The target is a DUF4174 domain-containing protein from Paracoccaceae.

Target sequence: MVVFGDSPEDPNFLRQMELLARDLPALELRDVVLVTDTDPEARGEWRTRLRPRGFSLVLMDKDLRPVIRKPLPWEVREIVAAIDKFPLRRQEILERNPAGR

Starting nanobody, numbered sequentially along the chain: EVQLVESGGGVVQPGGSLRLSCAASGFTGTPDGVYWYRQAAGIERELIASITLRGYTNYVDSVKGRFTISRDNSENTMYLQMNSLRAEDTGLYYCAALIAIGATSSSRRYKVYWGQGTLVTVSS

Predicted starting complex, target first:
Amino acid sequence: MVVFGDSPEDPNFLRQMELLARDLPALELRDVVLVTDTDPEARGEWRTRLRPRGFSLVLMDKDLRPVIRKPLPWEVREIVAAIDKFPLRRQEILERNPAGR
Amino acid sequence: EVQLVESGGGVVQPGGSLRLSCAASGFTGTPDGVYWYRQAAGIERELIASITLRGYTNYVDSVKGRFTISRDNSENTMYLQMNSLRAEDTGLYYCAALIAIGATSSSRRYKVYWGQGTLVTVSS
């Protein structure tokens, strides 16, 4: 998961970080890696690759392909519900539950 | 090695006060976010208070006006002042911190670190 902001004080960035704090265990259970980039002028690797405009929440599958981009903060419940539907995440869930799928 | 160590838990009567401390060590810099979670028996951990590096605080409704989170960045220590304690405040209190584990010139990767917890019992 990558969270882009225009600055460390971007209101949407601050809100997204606050929402994440409400359920850090749910993110840990899903092995979510948190990456932040609040310096557009540094032209960092993720910013160059993903080319956000303003605040951006980008959810990626384990193969690092972007699957969802959101221009506004999401609650953890919404984030994890989306992640659980990702192709590689669905395969991992099926492997944990080997009832012939 | 990153360590978070809670202290200050104990047994207190309803209406009483406790001050919890969380000392962080084993990393360079200051945590971007610091959190208190609590876990009552048979319930999942829940966030109760947070404070950012800039000092912005947030509380859940059940503790607003009674609990105060603060931090001392010079000693990497966070505090939770708990006043007007109630029986429902009984539980294991965890300190958590969002600490950068890798950085490029423009991005930071974060890991959440947890203490082992300190027990608070509110009982008459």

Nothing here comes from experiment: all structures and binding effects are computed predictions.

## Round 1: Positions 58 and 112

The starting binder, our first template, takes two swaps: asparagine 58 to histidine and valine 112 to phenylalanine. Asn58, in CDR2, hydrogen-bonds to target Glu18, while Val112, in CDR3, rests against target Leu24.

What the pair does, basically, is reduce predicted binding, so the template stays. The variant has no reliable modelled pose, leaving the cause unclear.

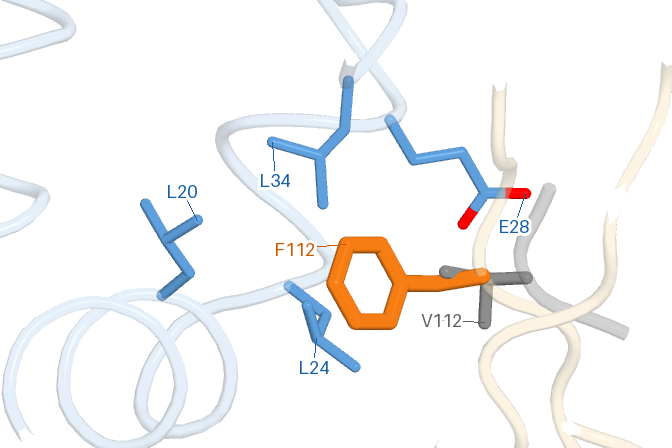
Valine 112 (gray) to phenylalanine (orange), with target Leu20, Leu24, Glu28 and Leu34 in blue. Each close-up shows one of several predicted models, with close polar atoms joined by dashes; the text follows the consensus of the predictions, so the two can differ.

## Round 2: Position 109

The swap is arginine 109 to lysine, at a CDR3 position that grazes target Leu34 and Val35.

Predicted affinity comes out about level, and the template stands. Lys109 lies against target Val33 and Val35, so one long, positive side chain seems as suitable as another.

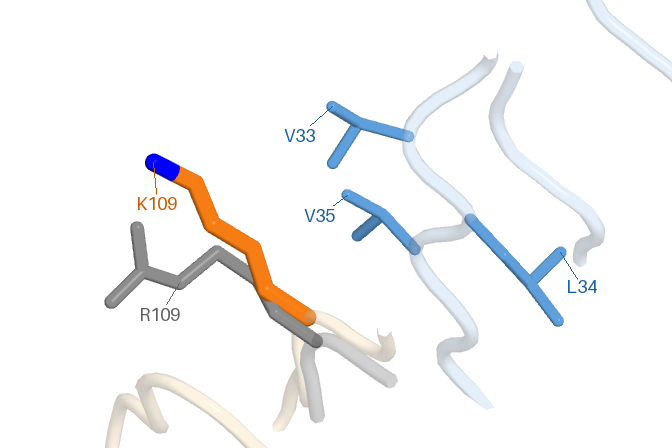
Arginine 109 to lysine, beside target Val33, Leu34 and Val35.

## Round 3: Position 112

Changing valine 112 to asparagine makes the neighbor of target Leu24 polar.

Relative to the template, this is predicted to be a roughly equivalent binder, and valine stays. Asn112 still meets Leu24 and adds a hydrogen bond to target Glu28, perhaps offsetting its poorer hydrophobic match.

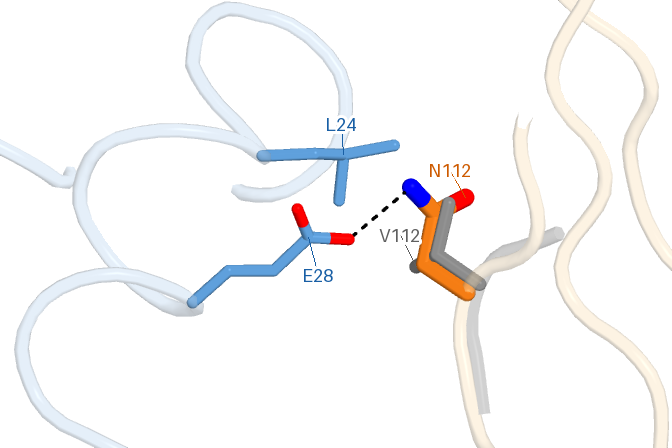
Valine 112 to asparagine, with target Leu24 and Glu28.

## Round 4: Positions 56 and 105

This round pairs tyrosine 56 to alanine in CDR2 with serine 105 to threonine in CDR3. Tyr56 has no consistent partner, and Ser105 only brushes target Ala42.

With both introduced, the modelled complex is about as tight, and neither is kept. Ala56 remains unengaged, while Thr105 sits more snugly against Ala42 without evident benefit.

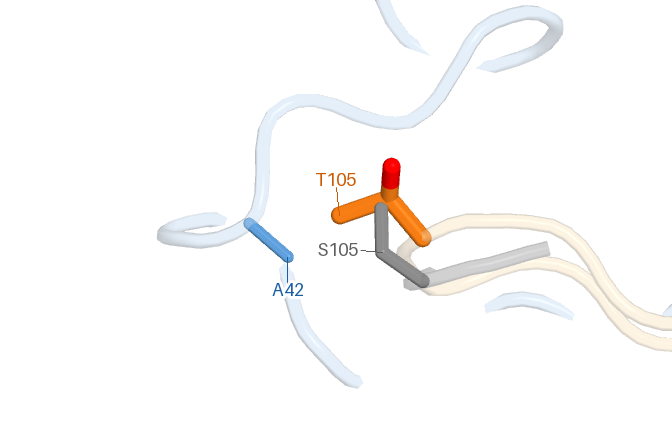
Serine 105 to threonine, near target Ala42.

## Round 5: Position 108

Next is arginine 108 to leucine in CDR3. Arg108 shares a backbone-to-backbone hydrogen bond with target Thr36.

The swap basically leaves predicted binding as it was, and is set aside. Leu108 keeps the bond, which needs no side-chain atoms, probably explaining the tolerance. Binder Ser107 gains a hydrogen bond to target Asp37.

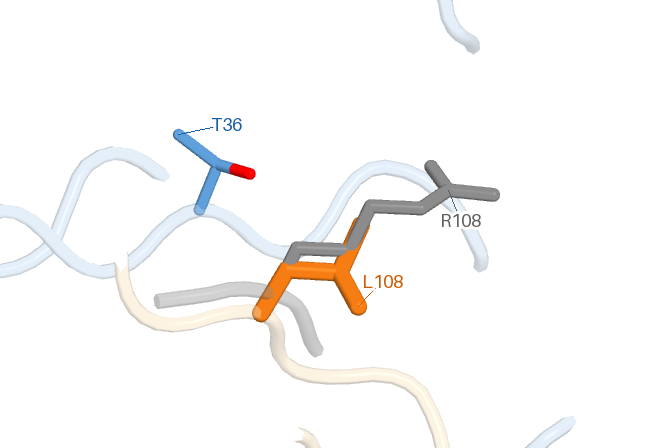
Arginine 108 to leucine, alongside target Thr36.

## Round 6: Positions 108 and 112

Arginine 108 to threonine comes with valine 112 to leucine. The old residues contact the target's Thr36 backbone and Leu24, respectively.

The result is a predicted affinity gain and a new template. Both contacts persist, and binder Ser106, Ser107 and Arg109 pick up target Asp39, Asp37 and Val33, respectively. Threonine favors extended backbones and may suit pairing with the target strand, while leucine may fill more space beside Leu24. Neither swap can be credited alone.

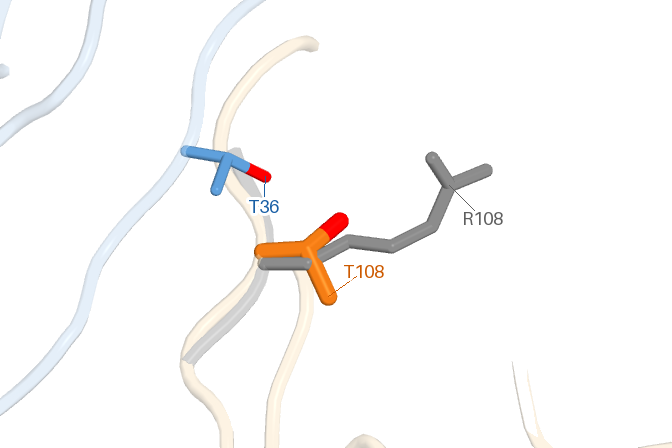
Arginine 108 to threonine, alongside target Thr36.

## Round 7: Position 109

Swapping arginine 109 to glutamate reverses the charge of a residue lying against target Val33 and Val35.

Compared with the template, the binder is expected to be about equivalent, so arginine stays. Glu109 touches both valines too, suggesting that charge matters little here.

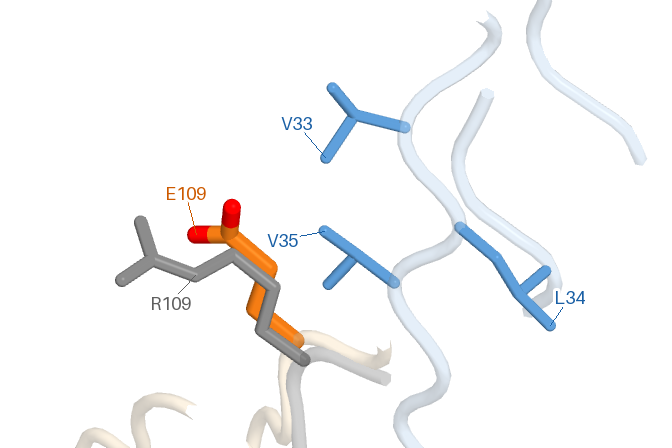
Arginine 109 to glutamate, beside target Val33, Leu34 and Val35.

## Round 8: Position 106

The swap is serine 106 to isoleucine. This CDR3 serine hydrogen-bonds to the target's Asp37 and Gly44 backbone, and nestles against its Asp39 and Ala42.

When isoleucine is introduced, the predicted complex is far weaker, and the swap is dropped. Ile106 holds no stable contact, and binder Ser107 loses its bond to Asp37. A bulkier side chain without a hydroxyl probably cannot settle into this polar niche.

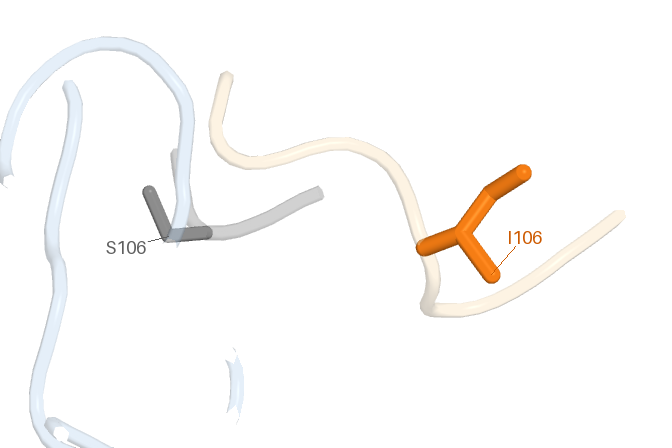
Serine 106 to isoleucine, with the old binder laid onto the new pose.

## Round 9: Position 105

Serine 105 to proline alters a residue that only skims target Ala42 and Gly44.

What proline does is reduce predicted binding, so serine stays. Pro105 grazes target Asp39 and Ala42, but binder Ser106 loses its packing against Asp39, and Ser107 its bond to target Asp37. Proline's rigid backbone may pull these neighbors out of place.

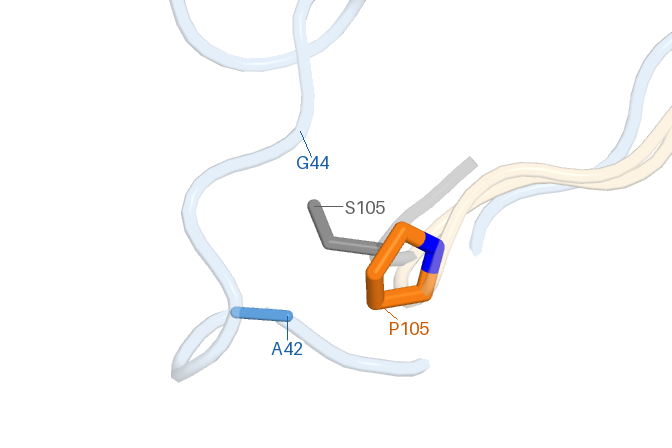
Serine 105 to proline, near target Ala42 and Gly44.

## Round 10: Positions 35 and 112

Tyrosine 35 to phenylalanine in CDR1 joins leucine 112 to phenylalanine. Both old residues touch target Leu24, and Tyr35 also meets target Ala21.

The variant shows a large predicted affinity loss and is discarded. No dependable pose emerges. Phe112 also appears in round 1, hinting that its ring is too bulky, but neither round isolates it.

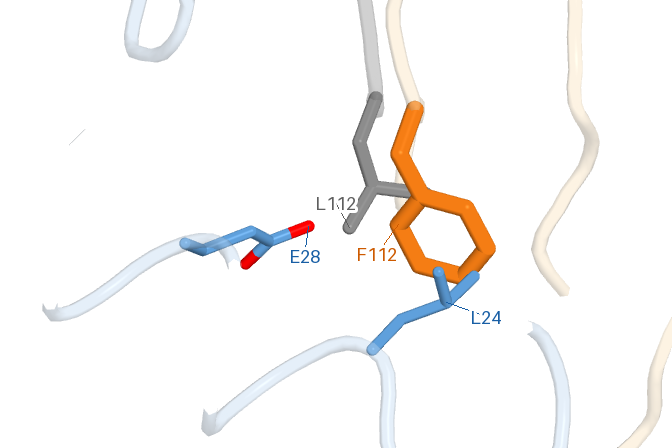
Leucine 112 to phenylalanine, with target Leu24 and Glu28.

## Round 11: Position 110

Now comes tyrosine 110 to leucine in CDR3. Tyr110 pairs its backbone with target Leu34 and leans on both that residue and target Thr36.

Relative to the template, this makes a better predicted binder, which takes over. Leu110 keeps the bond and packing with Leu34, where a compact aliphatic side chain may fit more comfortably. The gain comes despite losing the Thr36 contact and a hydrogen bond from binder Tyr37 to the target's Leu24 backbone.

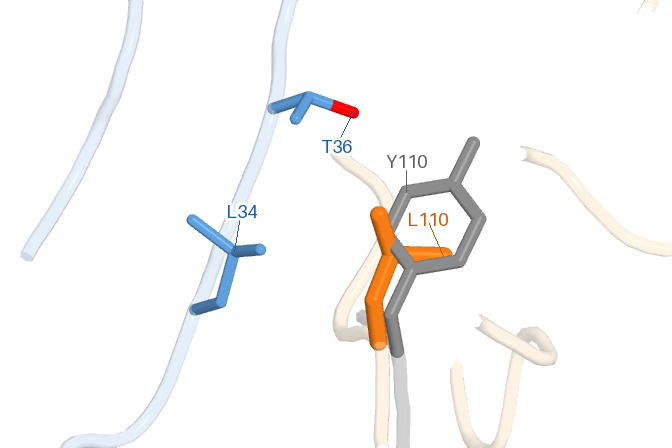
Tyrosine 110 to leucine, with target Leu34 and Thr36.

## Round 12: Position 109

Arginine 109 to glutamate returns on the updated template, where Arg109 still touches target Val33 and Val35.

With glutamate in place, the modelled complex is about as tight, and the template holds. Both contacts survive, again suggesting indifference to charge.

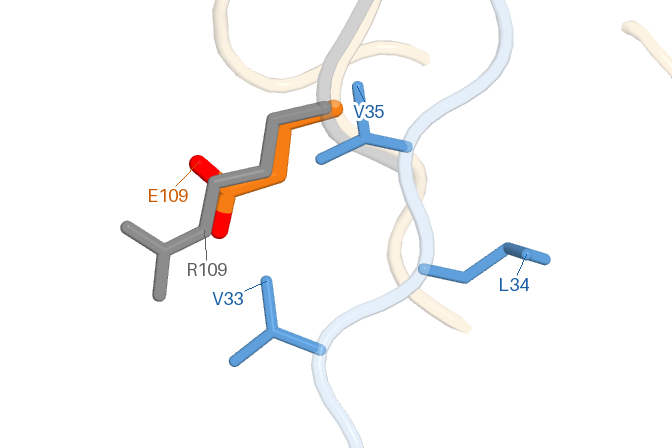
Arginine 109 to glutamate, with target Val33, Leu34 and Val35.

## Round 13: Positions 35 and 56

The swaps are tyrosine 35 to threonine and tyrosine 56 to leucine. Tyr35 covers target Ala21 and Leu24, and Tyr56 now reaches target Leu14.

What they do is sharply reduce predicted binding, and neither is kept. Thr35 only brushes Ala21, Leu56 has no lasting contact, and binder Leu47 and Asn58 lose target Ala21 and Glu18, respectively. Removing both rings probably loosens the hold on this helix, though their shares are unknown.

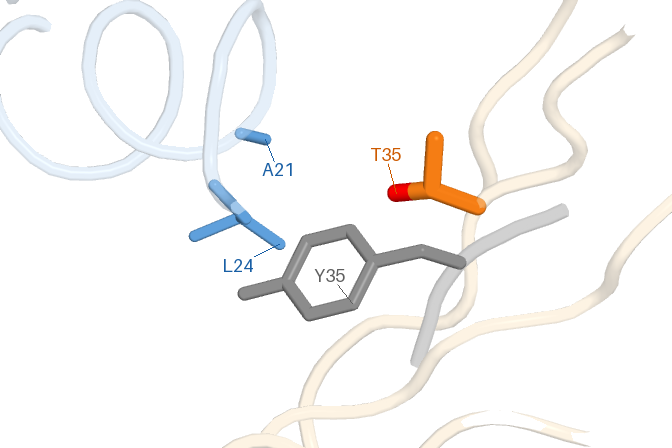
Tyrosine 35 to threonine, near target Ala21 and Leu24.

## Round 14: Position 54

Arginine 54 to asparagine replaces a CDR2 residue that forms a salt bridge with target Glu9.

Predicted affinity is near parity, so arginine remains. Asn54 hydrogen-bonds to the backbone of target Pro8, while binder Asn58 loses its bond to target Glu18. The salt bridge appears replaceable.

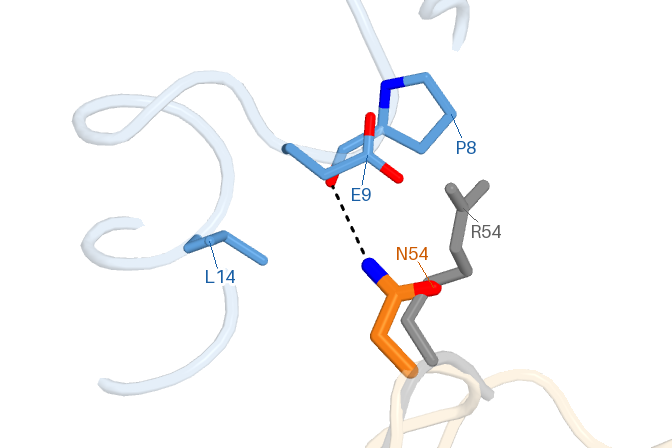
Arginine 54 to asparagine, with target Pro8, Glu9 and Leu14.

## Round 15: Position 33

The swap is glycine 33 to phenylalanine, at a CDR1 position with no regular target contact.

Against the template, this is predicted to be a better binder, and it becomes the new template. Phe33 settles against target Phe13 and Met17. Burying that hydrophobic patch likely outweighs the loss of binder Asn58's hydrogen bond to target Glu18.

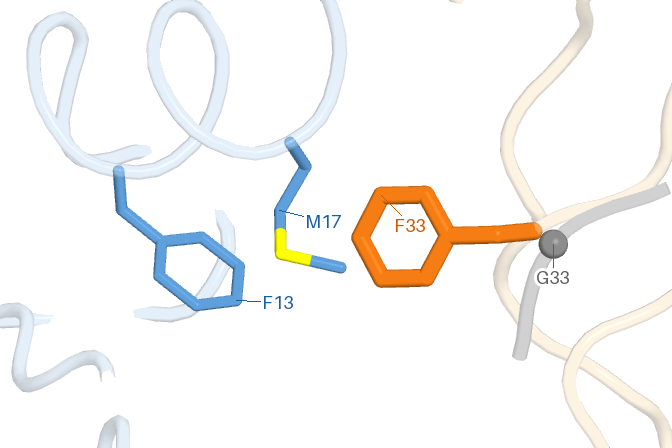
Glycine 33 to phenylalanine, with target Phe13 and Met17.

## Round 16: Position 34

Valine 34 to methionine changes a CDR1 residue that has no stable target partner.

When methionine is introduced, the predicted complex is essentially no tighter or weaker, and valine stays. Met34 finds no partner either, which probably explains the result.

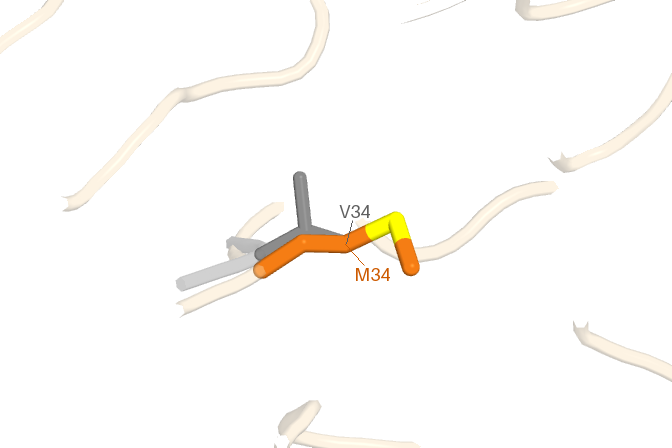
Valine 34 to methionine in the binder.

## Round 17: Position 110

Leucine 110 to alanine shortens the residue that packs and pairs backbones with target Leu34.

What this does is greatly reduce predicted binding, so leucine stays. Ala110 keeps the backbone bond but loses the packing, and binder Tyr56 and Ser106 stop packing against target Leu14 and Asp39, respectively. Unlike tyrosine or leucine, alanine seems too short to cover Leu34.

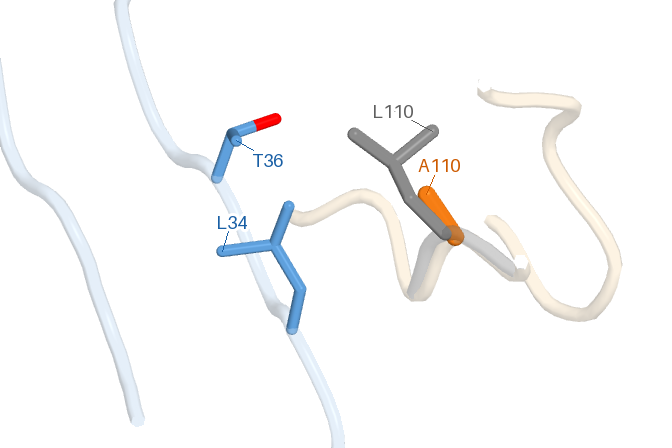
Leucine 110 to alanine, with target Leu34 and Thr36.

## Round 18: Position 33

Phenylalanine 33 to serine replaces the ring resting on target Phe13 and Met17.

The variant brings a predicted affinity loss, and phenylalanine stays. Ser33 makes no sustained contact, supporting the idea that covering this patch helps.

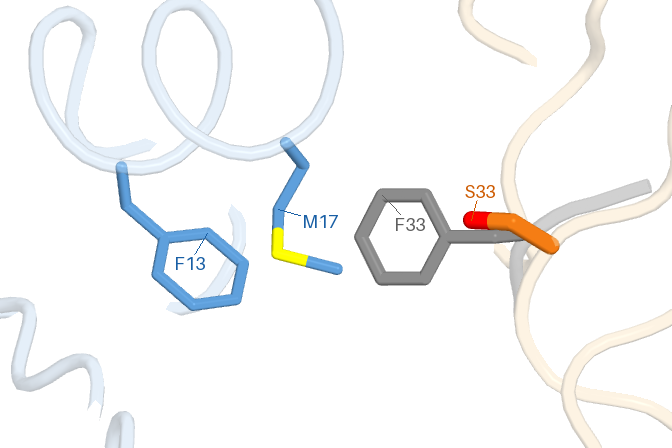
Phenylalanine 33 to serine, with target Phe13 and Met17.

## What the target wants

The best design is the round 15 template, carrying Phe33, Thr108, Leu110 and Leu112. It is predicted to bind far better than the start, with a confidently modelled interface.

Final sequence: EVQLVESGGGVVQPGGSLRLSCAASGFTGTPDFVYWYRQAAGIERELIASITLRGYTNYVDSVKGRFTISRDNSENTMYLQMNSLRAEDTGLYYCAALIAIGATSSSTRLKLYWGQGTLVTVSS

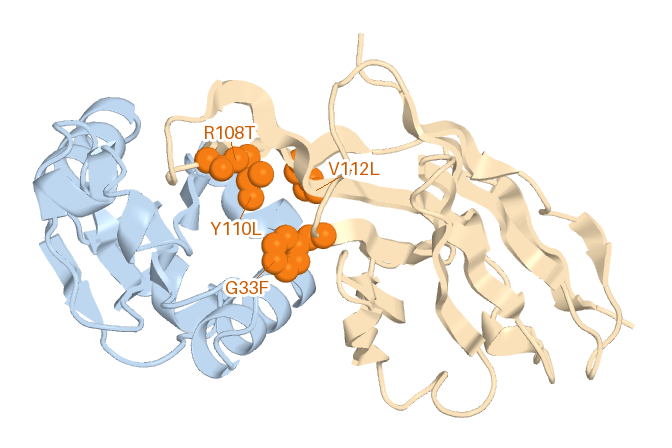
The final complex, with the target pale blue, the binder pale orange and the changed side chains as orange spheres.

The predictions favor hydrophobic cover for the target's helical face: binder Phe33 on target Phe13 and Met17, binder Tyr35 on target Ala21 and Leu24, and a medium-sized residue at binder 112, also on Leu24. Binder framework residues Tyr37, Leu47 and Trp114 add further helix contacts.

Along the target's strand, they favor backbone pairing through binder positions 108 and 110, with leucine at 110 preferred to tyrosine and strongly to alanine. Near target Asp37, they favor small hydrogen-bonding residues, especially binder Ser106. Binder positions 34, 54 and 109 tolerate the swaps tried.

In the binder, the predictions argue against isoleucine at 106, proline at 105 and tiny residues at 33 or 110. Phenylalanine at 112 and removing the tyrosines at 35 and 56 also look unfavorable, though that evidence comes from paired swaps.